# Substitutions in a nanobody against an HxlR family regulator

The target was an HxlR family transcriptional regulator from Reinekea.

Target sequence: MKKHKDYDCNLGCMVENTLEIIRGKWKGIVLTLLFDKCYRFNELQRQMPGVTQRILTKQLRELEQAGLVVREVLSLKPFAVCYSLTDLGRTLKPVMHCLKQWSLDHGHEVYALETVQD

Starting nanobody, numbered sequentially along the chain: QVQLVESGGGLVQAGGSLRLSCAASGFTFSIDAMGWYRQAPGKEREFVAAISWGRGNPYYADSVKGRFTISRDNAKNTVYLQMNSLKPEDTAVYYCAVIYPKNEGSSEAYLYWGQGTQVTVSS

Predicted complex (target, then binder):
Amino acid sequence: MKKHKDYDCNLGCMVENTLEIIRGKWKGIVLTLLFDKCYRFNELQRQMPGVTQRILTKQLRELEQAGLVVREVLSLKPFAVCYSLTDLGRTLKPVMHCLKQWSLDHGHEVYALETVQD
Amino acid sequence: QVQLVESGGGLVQAGGSLRLSCAASGFTFSIDAMGWYRQAPGKEREFVAAISWGRGNPYYADSVKGRFTISRDNAKNTVYLQMNSLKPEDTAVYYCAVIYPKNEGSSEAYLYWGQGTQVTVSS
């Protein structure tokens, strides 16, 4: 996490701390998928076109280290594991909802996309 | 190299208790589960109990439910099996087992075995 030595932490570093925890191309997608259910590694990868195994492994490790995601045994026979949200990870649901809603409401203003007539 | 060190076996009278422990080492990333299997002479190795490393969920064979309790210490990669109300039918070599991902993140896993510790329950 980048240090903010040159300014008062209370001016915005709490927002930066949150963004640093969830930043990256893939973490938002992983967290969003995990709100619905636990996912096996290959299931996540199939939902995320373009992600490599190495990159997805890294994203999951970082989310686990942050205490947001846990790898857990789904069954012993046959043996299977899945990734799911911790209780802490589930507290991000309103945060992710707000980010999604802002993009739905204002994303066309940023990307200058041609909008199909409503 | 993966190493499993079992302890706590021995001879006990029926109705008695024993506590098994197993420490695992030589892993470079988190294990998925640890547990215990047992094998009596002339019998196939059978599942006894396991505990997951993610959330700590225990699993028991029906034959030991209510009598055996599995627990763990994640920091030490150690699993414990408290065996109460022991019966002569519980006599076996008890093997520590570790389920470990083939690679970090992998859905495939290796199963590692300890050398076993003898539990003998006399009537």
């Amino acid at each position: 996490m980048k240090k903010h030595k040159d300014y008062d932490c209370n001016l915005g570093c709490m927002v930066e701390n949150t963004l640093e925890i969830i930043r990256g191309k893939w973490k938002g997608i992983v967290l969003t998928l995990l709100f619905d259910k636990c996912y096996r590694f290959n299931e996540l990868q199939r939902q995320m076109p373009g992600v490599t195994q190495r990159i997805l492994t890294k994203q999951l490790r970082e989310l686990e280290q942050a205490g947001l995601v846990v790898r857990e045994v789904l069954s012993l026979k046959p043996f299977a594991v899945c990734y799911s949200l911790t209780d802490l990870g589930r507290t991000l649901k309103p945060v992710m909802h707000c980010l999604k809603q802002w993009s739905l409401d204002h994303g066309h203003e940023v990307y200058a996309l041609e909008t199909v007539q409503d | 190299q993966v190493q499993l060190v079992e302890s706590g076996g021995g001879l006990v009278q029926a109705g008695g208790s024993l506590r098994l422990s197993c420490a695992a080492s030589g892993f470079t990333f988190s294990i998925d589960a640890m547990g215990w299997y047992r094998q009596a002479p002339g019998k196939e190795r059978e599942f006894v109990a396991a505990i997951s490393w993610g959330r700590g969920n225990p699993y028991y064979a029906d034959s030991v439910k209510g009598r055996f309790t599995i627990s763990r210490d994640n920091a030490k990669n150690t699993v414990y099996l408290q065996m109460n109300s022991l019966k002569p039918e519980d006599t076996a070599v008890y093997y520590c087992a570790v389920i470990y991902p083939k690679n970090e993140g992998s859905s495939e896993a290796y199963l590692y075995w300890g050398q076993g510790t003898q539990v003998t329950v006399s009537s």

Every structure and every change in binding described here was computed, and none was measured.

## 1. Positions 55 and 99

The first candidate put lysine in place of the nanobody's Arg55 and serine in place of Ile99. Arg55, in CDR2, lay against the target's Val70 and Glu72 and hydrogen-bonded to Glu72, Ser84 and the Leu85 backbone. Ile99, in CDR3, rested on the target's Phe79.

Predicted binding was greatly reduced, and no reliable complex emerged. Lysine may not reproduce arginine's hydrogen bonds, and serine offers an aromatic ring little nonpolar surface. The starting design remained the baseline, the design to build on until a candidate surpassed it.

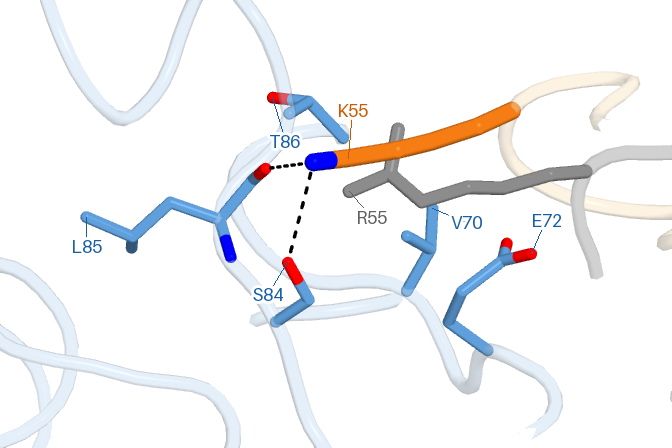
Lysine in place of Arg55, with the old side chain gray, the new one orange, and target residues including Val70, Glu72 and Ser84 blue. Each close-up shows one of several predicted models, with close polar atoms joined by dashes; the description keeps to bonds found in a majority of the models.

## 2. Positions 32 and 104

Next came serine in place of Asp32 in CDR1 and lysine in place of Glu104 in CDR3. Asp32 formed a salt bridge with the target's Arg71 and touched Phe79 and Val81, while Glu104 paired with the target's Arg61 and touched Thr57.

This candidate underperformed badly in silico and could not be placed with confidence. It removed acidic partners from both target arginines and may have added repulsion near Arg61.

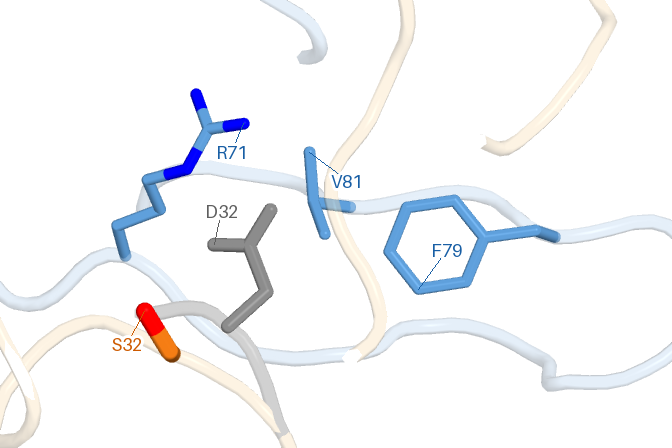
Serine in place of Asp32, overlaid on the baseline pose beside the target's Arg71, Phe79 and Val81.

## 3. Positions 55, 99 and 107

This candidate carried tyrosine in place of Arg55 and tryptophan in place of both Ile99 and Ser107. Arg55 lay along the target's Val70 and Glu72, Ile99 met its Phe79, and Ser107, in CDR3, only grazed its Arg40, Phe41 and Val81.

The combination was predicted to be strongly deleterious. Three bulky rings may have crowded the interface, though there was no dependable structure to confirm this.

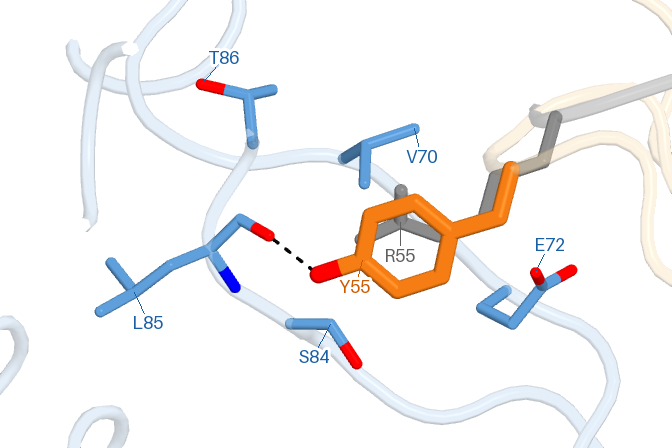
Tyrosine in place of Arg55, near the target's Val70, Glu72, Ser84 and Leu85.

## 4. Positions 32 and 56

Glycine went in place of Asp32, the partner of the target's Arg71, and arginine in place of Gly56, a CDR2 residue that brushed the target's Glu72.

The result was a far poorer predicted binder with an uncertain placement. Glycine cannot form the salt bridge, and a long side chain at position 56 may have strained the loop.

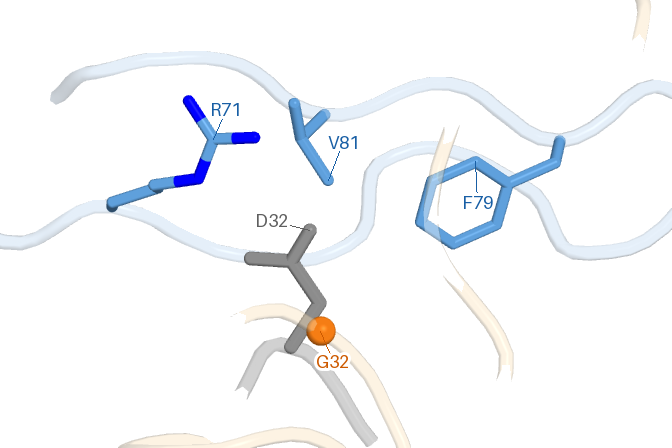
Glycine in place of Asp32, superimposed on the baseline pose with the target's Arg71, Phe79 and Val81.

## 5. Positions 99 and 105

CDR3 received methionine in place of Ile99 and isoleucine in place of Gly105. Ile99 contacted the target's Phe79, and the Gly105 backbone hydrogen-bonded to the target's Arg71.

These substitutions were expected to hurt severely, and no clear binding mode was found. Branched isoleucine might restrict the loop's backbone, while flexible methionine might sit less firmly against the ring.

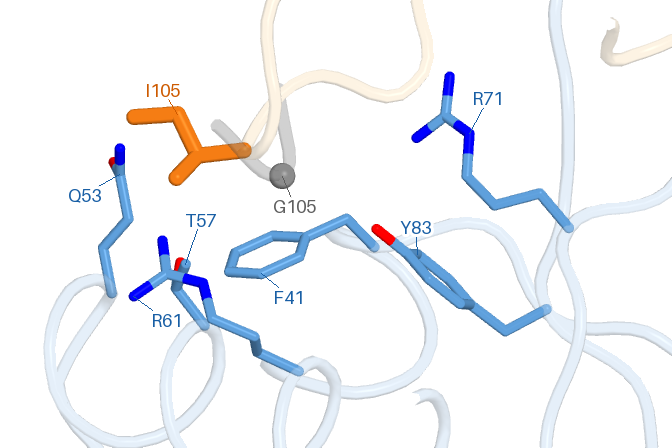
Isoleucine in place of Gly105, among target residues including Phe41, Gln53 and Arg71.

## 6. Positions 57, 104 and 107

The substitutions were glutamine in place of Asn57, leucine in place of Glu104 and tryptophan in place of Ser107. Asn57, in CDR2, hydrogen-bonded to the target's Glu72, Glu104 paired with its Arg61, and Ser107 made only marginal contact.

Predicted binding fell steeply, leaving no trustworthy pose. Leucine cannot balance an arginine's charge, but the longer amide or the large indole could also have been responsible.

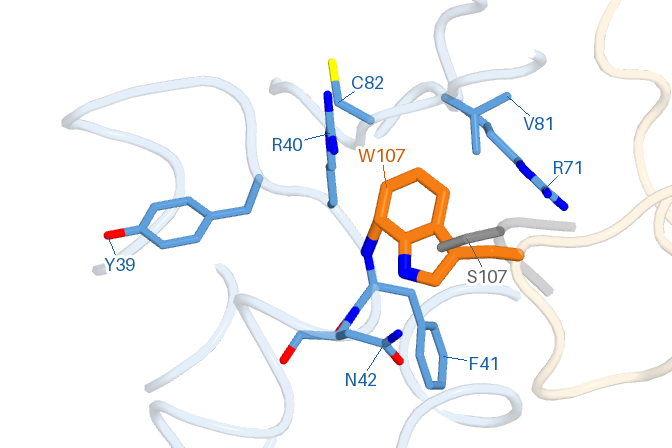
Tryptophan in place of Ser107, near target residues including Arg40, Phe41 and Val81.

## 7. Positions 52, 99 and 107

Here valine stood in place of Ser52, proline in place of Ile99 and tyrosine in place of Ser107. Ser52, in CDR2, hydrogen-bonded to the target's Glu72 and touched Val73. Ile99 leaned on the target's Phe79, and Ser107 skimmed the surface.

The candidate underperformed by a wide margin in silico, and its contacts were unresolved. Valine lacks a hydroxyl and proline constrains the backbone, so either could have unsettled the fit, as could tyrosine's bulk.

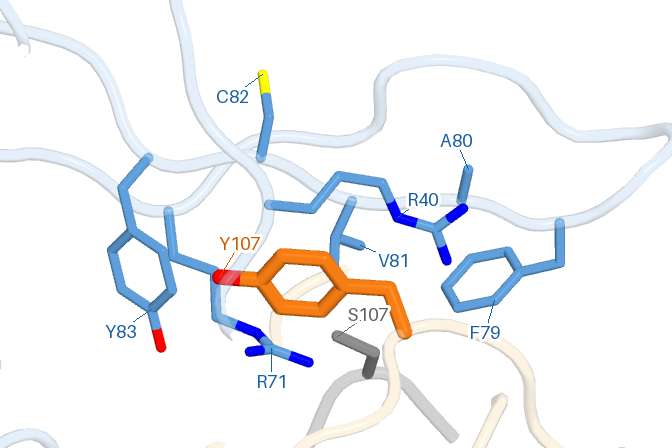
Tyrosine in place of Ser107, laid onto the baseline pose near the target's Arg40, Arg71 and Val81.

## 8. Positions 99 and 107

Alanine was put in place of both Ile99, which met the target's Phe79, and Ser107, which lightly touched the target's Arg40, Phe41 and Val81.

The pair was predicted to be highly deleterious and gave no convincing complex. Lost hydrophobic packing at position 99 is a plausible cause, although the Ser107 hydroxyl might have helped shape CDR3.

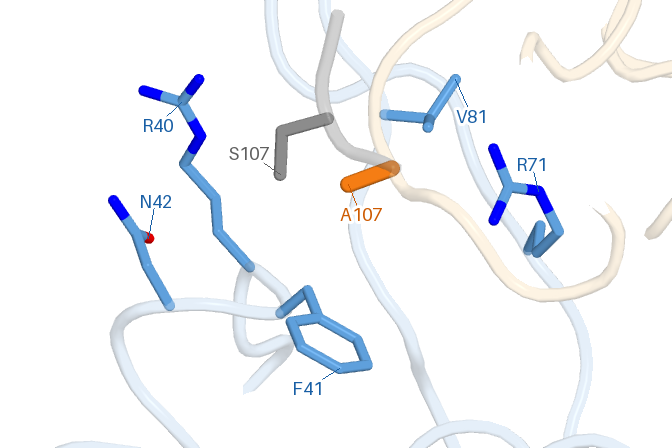
Alanine in place of Ser107, beside the target's Arg40, Phe41, Asn42 and Val81.

## 9. Positions 101, 104 and 107

This candidate had serine in place of both Pro101 and Glu104, and arginine in place of Ser107. Of these CDR3 residues, only Glu104 was closely engaged, with the target's Thr57 and Arg61; Pro101 just reached the target's Arg71.

It was a much poorer predicted binder, without a settled orientation. Making the loop more positive probably suited this arginine-rich surface badly.

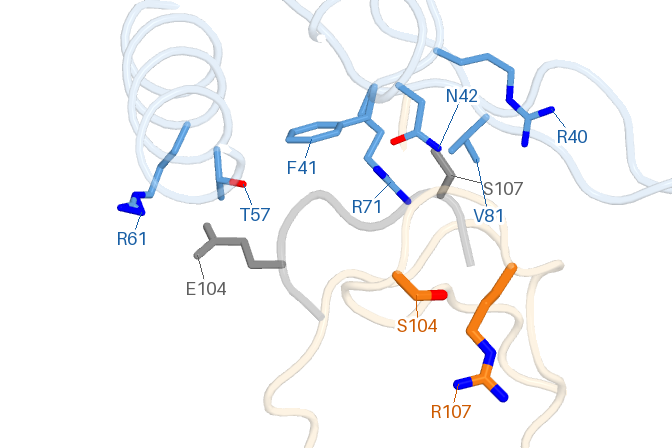
Serine in place of Glu104 and arginine in place of Ser107, overlaid on the baseline pose with the target's Arg40, Thr57, Arg61 and Arg71.

## 10. Positions 99 and 109

Phenylalanine was introduced in place of both Ile99 and Ala109, CDR3 residues that each lay against the target's Phe79.

Predicted binding was improved, and this candidate became the baseline. Both new rings packed against the target's Phe79, and the nanobody's Tyr59 gained contact with the target's Val73. Larger nonpolar side chains probably buried Phe79 more fully, though neither substitution was tested alone.

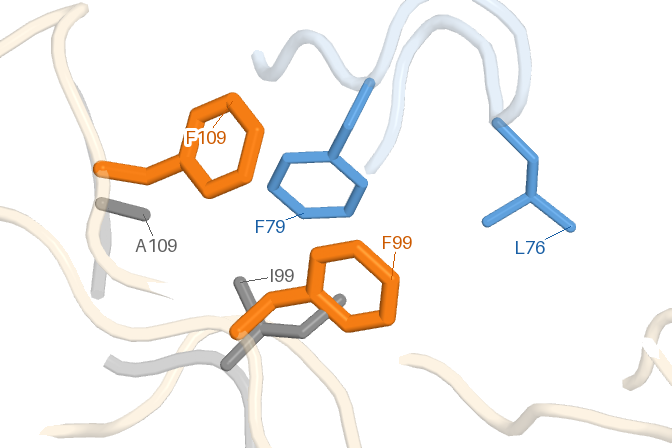
Phenylalanine in place of Ile99 and Ala109, with the target's Leu76 and Phe79.

## 11. Positions 32 and 107

On the new baseline, glutamate went in place of Asp32 and glycine in place of Ser107. Asp32 engaged the target's Arg71, Phe79 and Val81, whereas Ser107 sat loosely beside its Arg40, Phe41 and Asn42.

The changes were expected to hurt considerably, and the pose became uncertain. Since charge was conserved, glutamate's extra length or glycine's flexibility is a likelier explanation.

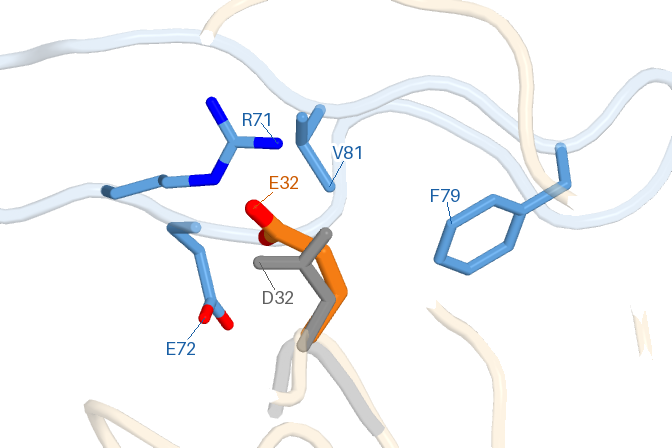
Glutamate in place of Asp32, superimposed on the baseline pose near the target's Arg71, Phe79 and Val81.

## 12. Positions 57 and 106

Tyrosine was tried in place of both Asn57, which hydrogen-bonded to the target's Glu72, and Ser106, whose backbone in CDR3 bonded to the target's Arg71.

In silico, this candidate greatly underperformed the baseline and yielded no credible interface. The rings may have been too large for sites where compact residues made polar contacts.

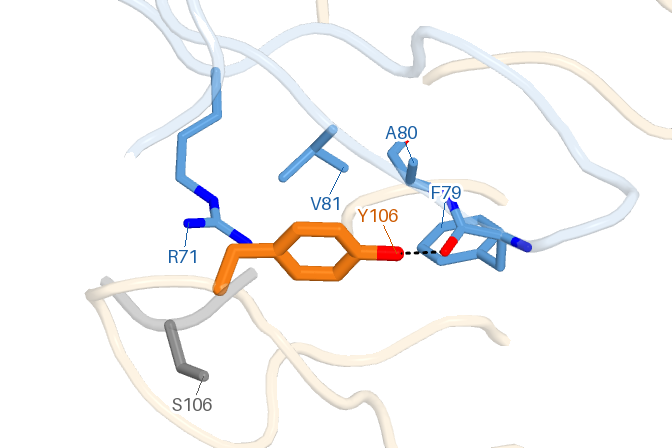
Tyrosine in place of Ser106, with the target's Arg71, Phe79, Ala80 and Val81.

## 13. Positions 54 and 99

The next pair was glutamate in place of Gly54 and arginine in place of Phe99. Gly54, in CDR2, made glancing contact with the target's Val70, Arg71 and Glu72, and Phe99 rested on the target's Phe79.

Predicted binding was sharply reduced, and new contacts could not be assigned. An acid near the target's Glu72 and a charge at a hydrophobic contact could both have been costly.

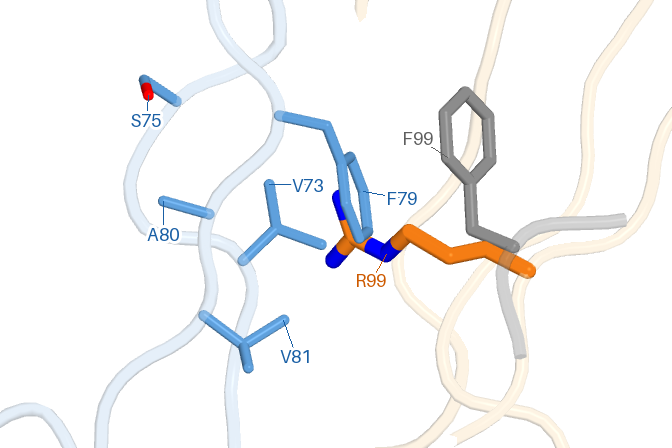
Arginine in place of Phe99, laid onto the baseline pose beside the target's Val73, Phe79 and Val81.

## 14. Positions 99 and 101

This candidate put tyrosine in place of Phe99, which contacted the target's Phe79, and glutamate in place of Pro101, which scarcely reached the target's Arg71.

Together they were predicted to be strongly deleterious. Tyr99 kept the ring contact, Glu101 formed a salt bridge with the target's Arg71, and Arg55 formed another with the target's Glu72. However, Glu72 lost its hydrogen bonds to the nanobody's Ser52, Asn57 and Arg55 backbone. The new charge pairs apparently could not compensate for disturbing CDR2.

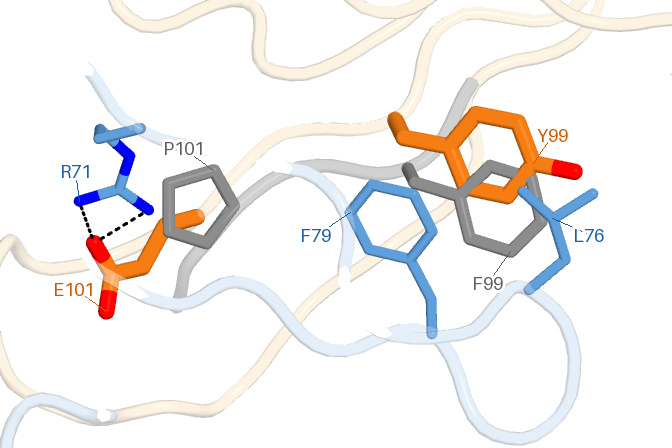
Tyrosine in place of Phe99 and glutamate in place of Pro101, with the target's Arg71, Leu76 and Phe79.

## 15. Positions 30, 104 and 105

The substitutions were arginine in place of Ser30, aspartate in place of Glu104 and serine in place of Gly105. Ser30, in CDR1, had no consistent target contact. Glu104 met the target's Thr57 and Arg61, and the Gly105 backbone bonded to its Arg71.

This candidate outperformed the baseline in silico, and all three substitutions were carried forward. Arg30 formed a salt bridge with the target's Glu64 and lay against Arg61 and Arg71, despite their like charges. Asp104 kept the glutamate's contacts and added a backbone hydrogen bond to the target's Arg71, while nanobody positions 105 and 106 lost theirs. Ser105 touched the target's Phe41 and Gln53, hydrogen-bonding to the latter.

Elsewhere, Asp32 gained packing against the target's Arg71, and Phe109 against its Val81. The broader interface probably explains the gain, but no single substitution can be credited.

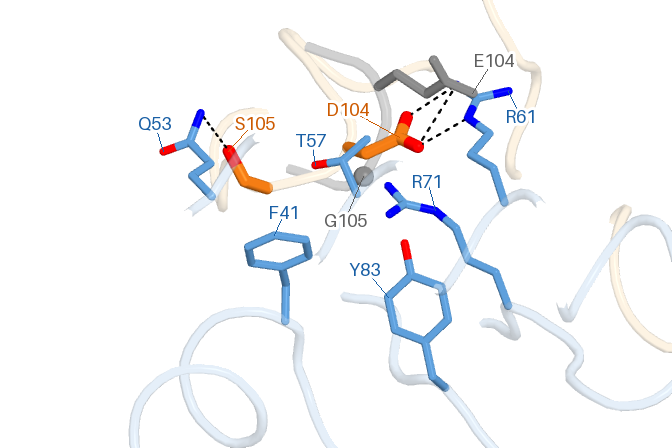
Aspartate in place of Glu104 and serine in place of Gly105, among the target's Phe41, Gln53, Thr57, Arg61 and Arg71.

## 16. Positions 52, 54 and 59

CDR2 received valine in place of both Ser52 and Tyr59, and isoleucine in place of Gly54. Ser52 engaged the target's Glu72 and Val73, Tyr59 covered its Val73 and Leu76, and Gly54 skirted the same strand.

The outcome was a far poorer predicted binder with no well-defined pose. A missing hydroxyl, reduced aromatic coverage and crowding at position 54 were all possible causes.

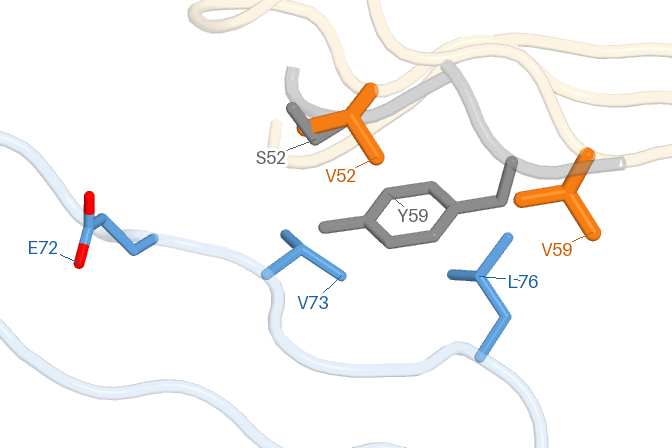
Valine in place of Ser52 and Tyr59, beside the target's Glu72, Val73 and Leu76.

## 17. Positions 30, 105 and 109

Here serine went in place of Arg30, threonine in place of Ser105 and alanine in place of Phe109. Arg30 reached the target's Arg61, Glu64 and Arg71, Ser105 its Phe41 and Gln53, and Phe109 its Phe79 and Val81.

Predicted binding was greatly reduced. Thr105 preserved the serine's contacts, but Ser30 made no lasting ones and Ala109 retained only the target's Phe79. The nanobody also lost the Ser52 hydrogen bond and some packing by Asp32 and Ala33, while Arg55, Tyr59 and Phe99 gained contacts. This pattern suggests that the two reversions mattered more than the threonine.

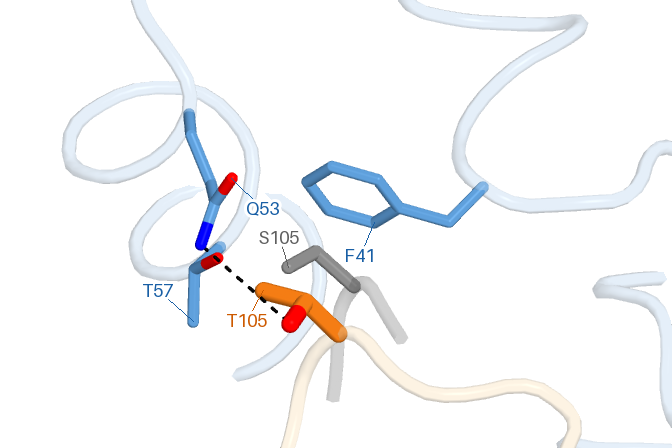
Threonine in place of Ser105, with the target's Phe41, Gln53 and Thr57.

## 18. Positions 32, 52 and 103

This candidate carried glutamate in place of Asp32, aspartate in place of Ser52 and phenylalanine in place of Asn103. Asp32 paired with the target's Arg71, Ser52 bonded to its Glu72, and Asn103, in CDR3, grazed its Gln53 and Arg71.

The set was expected to hurt badly and produced no reliable complex. Asp52 would probably repel the target's Glu72, and Glu32 may have been too long, though their effects were not separated.

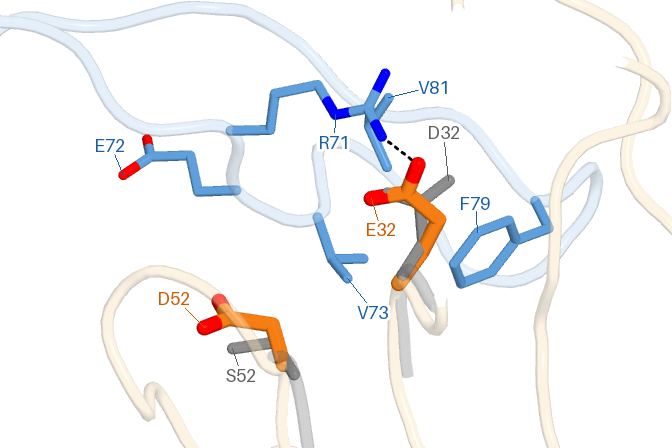
Glutamate in place of Asp32 and aspartate in place of Ser52, near the target's Arg71, Glu72, Val73 and Phe79.

## What the predictions favored

Candidate 15 was the best design, a far better predicted binder than the starting nanobody. It combined Phe99 and Phe109 with Arg30, Asp104 and Ser105.

Final sequence: QVQLVESGGGLVQAGGSLRLSCAASGFTFRIDAMGWYRQAPGKEREFVAAISWGRGNPYYADSVKGRFTISRDNAKNTVYLQMNSLKPEDTAVYYCAVFYPKNDSSSEFYLYWGQGTQVTVSS

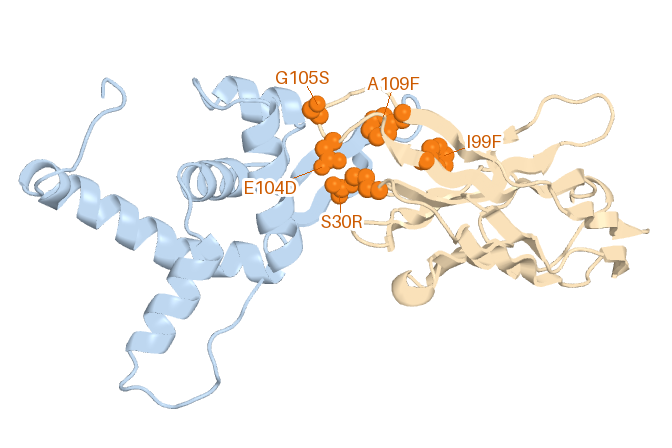
The final complex, with the target pale blue, the nanobody pale orange and side chains that differ from the start as orange spheres.

The predictions favored nonpolar aromatic rings at nanobody positions 99 and 109 around the target's Phe79, with framework Phe47 and CDR2 Tyr59 covering the target's Leu76. They favored short acids at positions 32 and 104, facing the target's Arg71 and Arg61. The best design also had a long basic residue at 30 reaching the target's Glu64, and a small hydroxyl-bearing one at 105 beside its Gln53. In CDR2, Ser52, Asn57 and the Arg55 backbone hydrogen-bonded to the target's Glu72, while the Arg55 side chain reached its Ser84 and Leu85.

Because substitutions always came in groups, these preferences are inferences. The predictions disfavored candidates that removed the acids, placed small or charged residues at 99, or replaced Ser107 despite its slight contact. They also disfavored disturbing the hydrogen bonds around the target's Glu72, even in exchange for new salt bridges.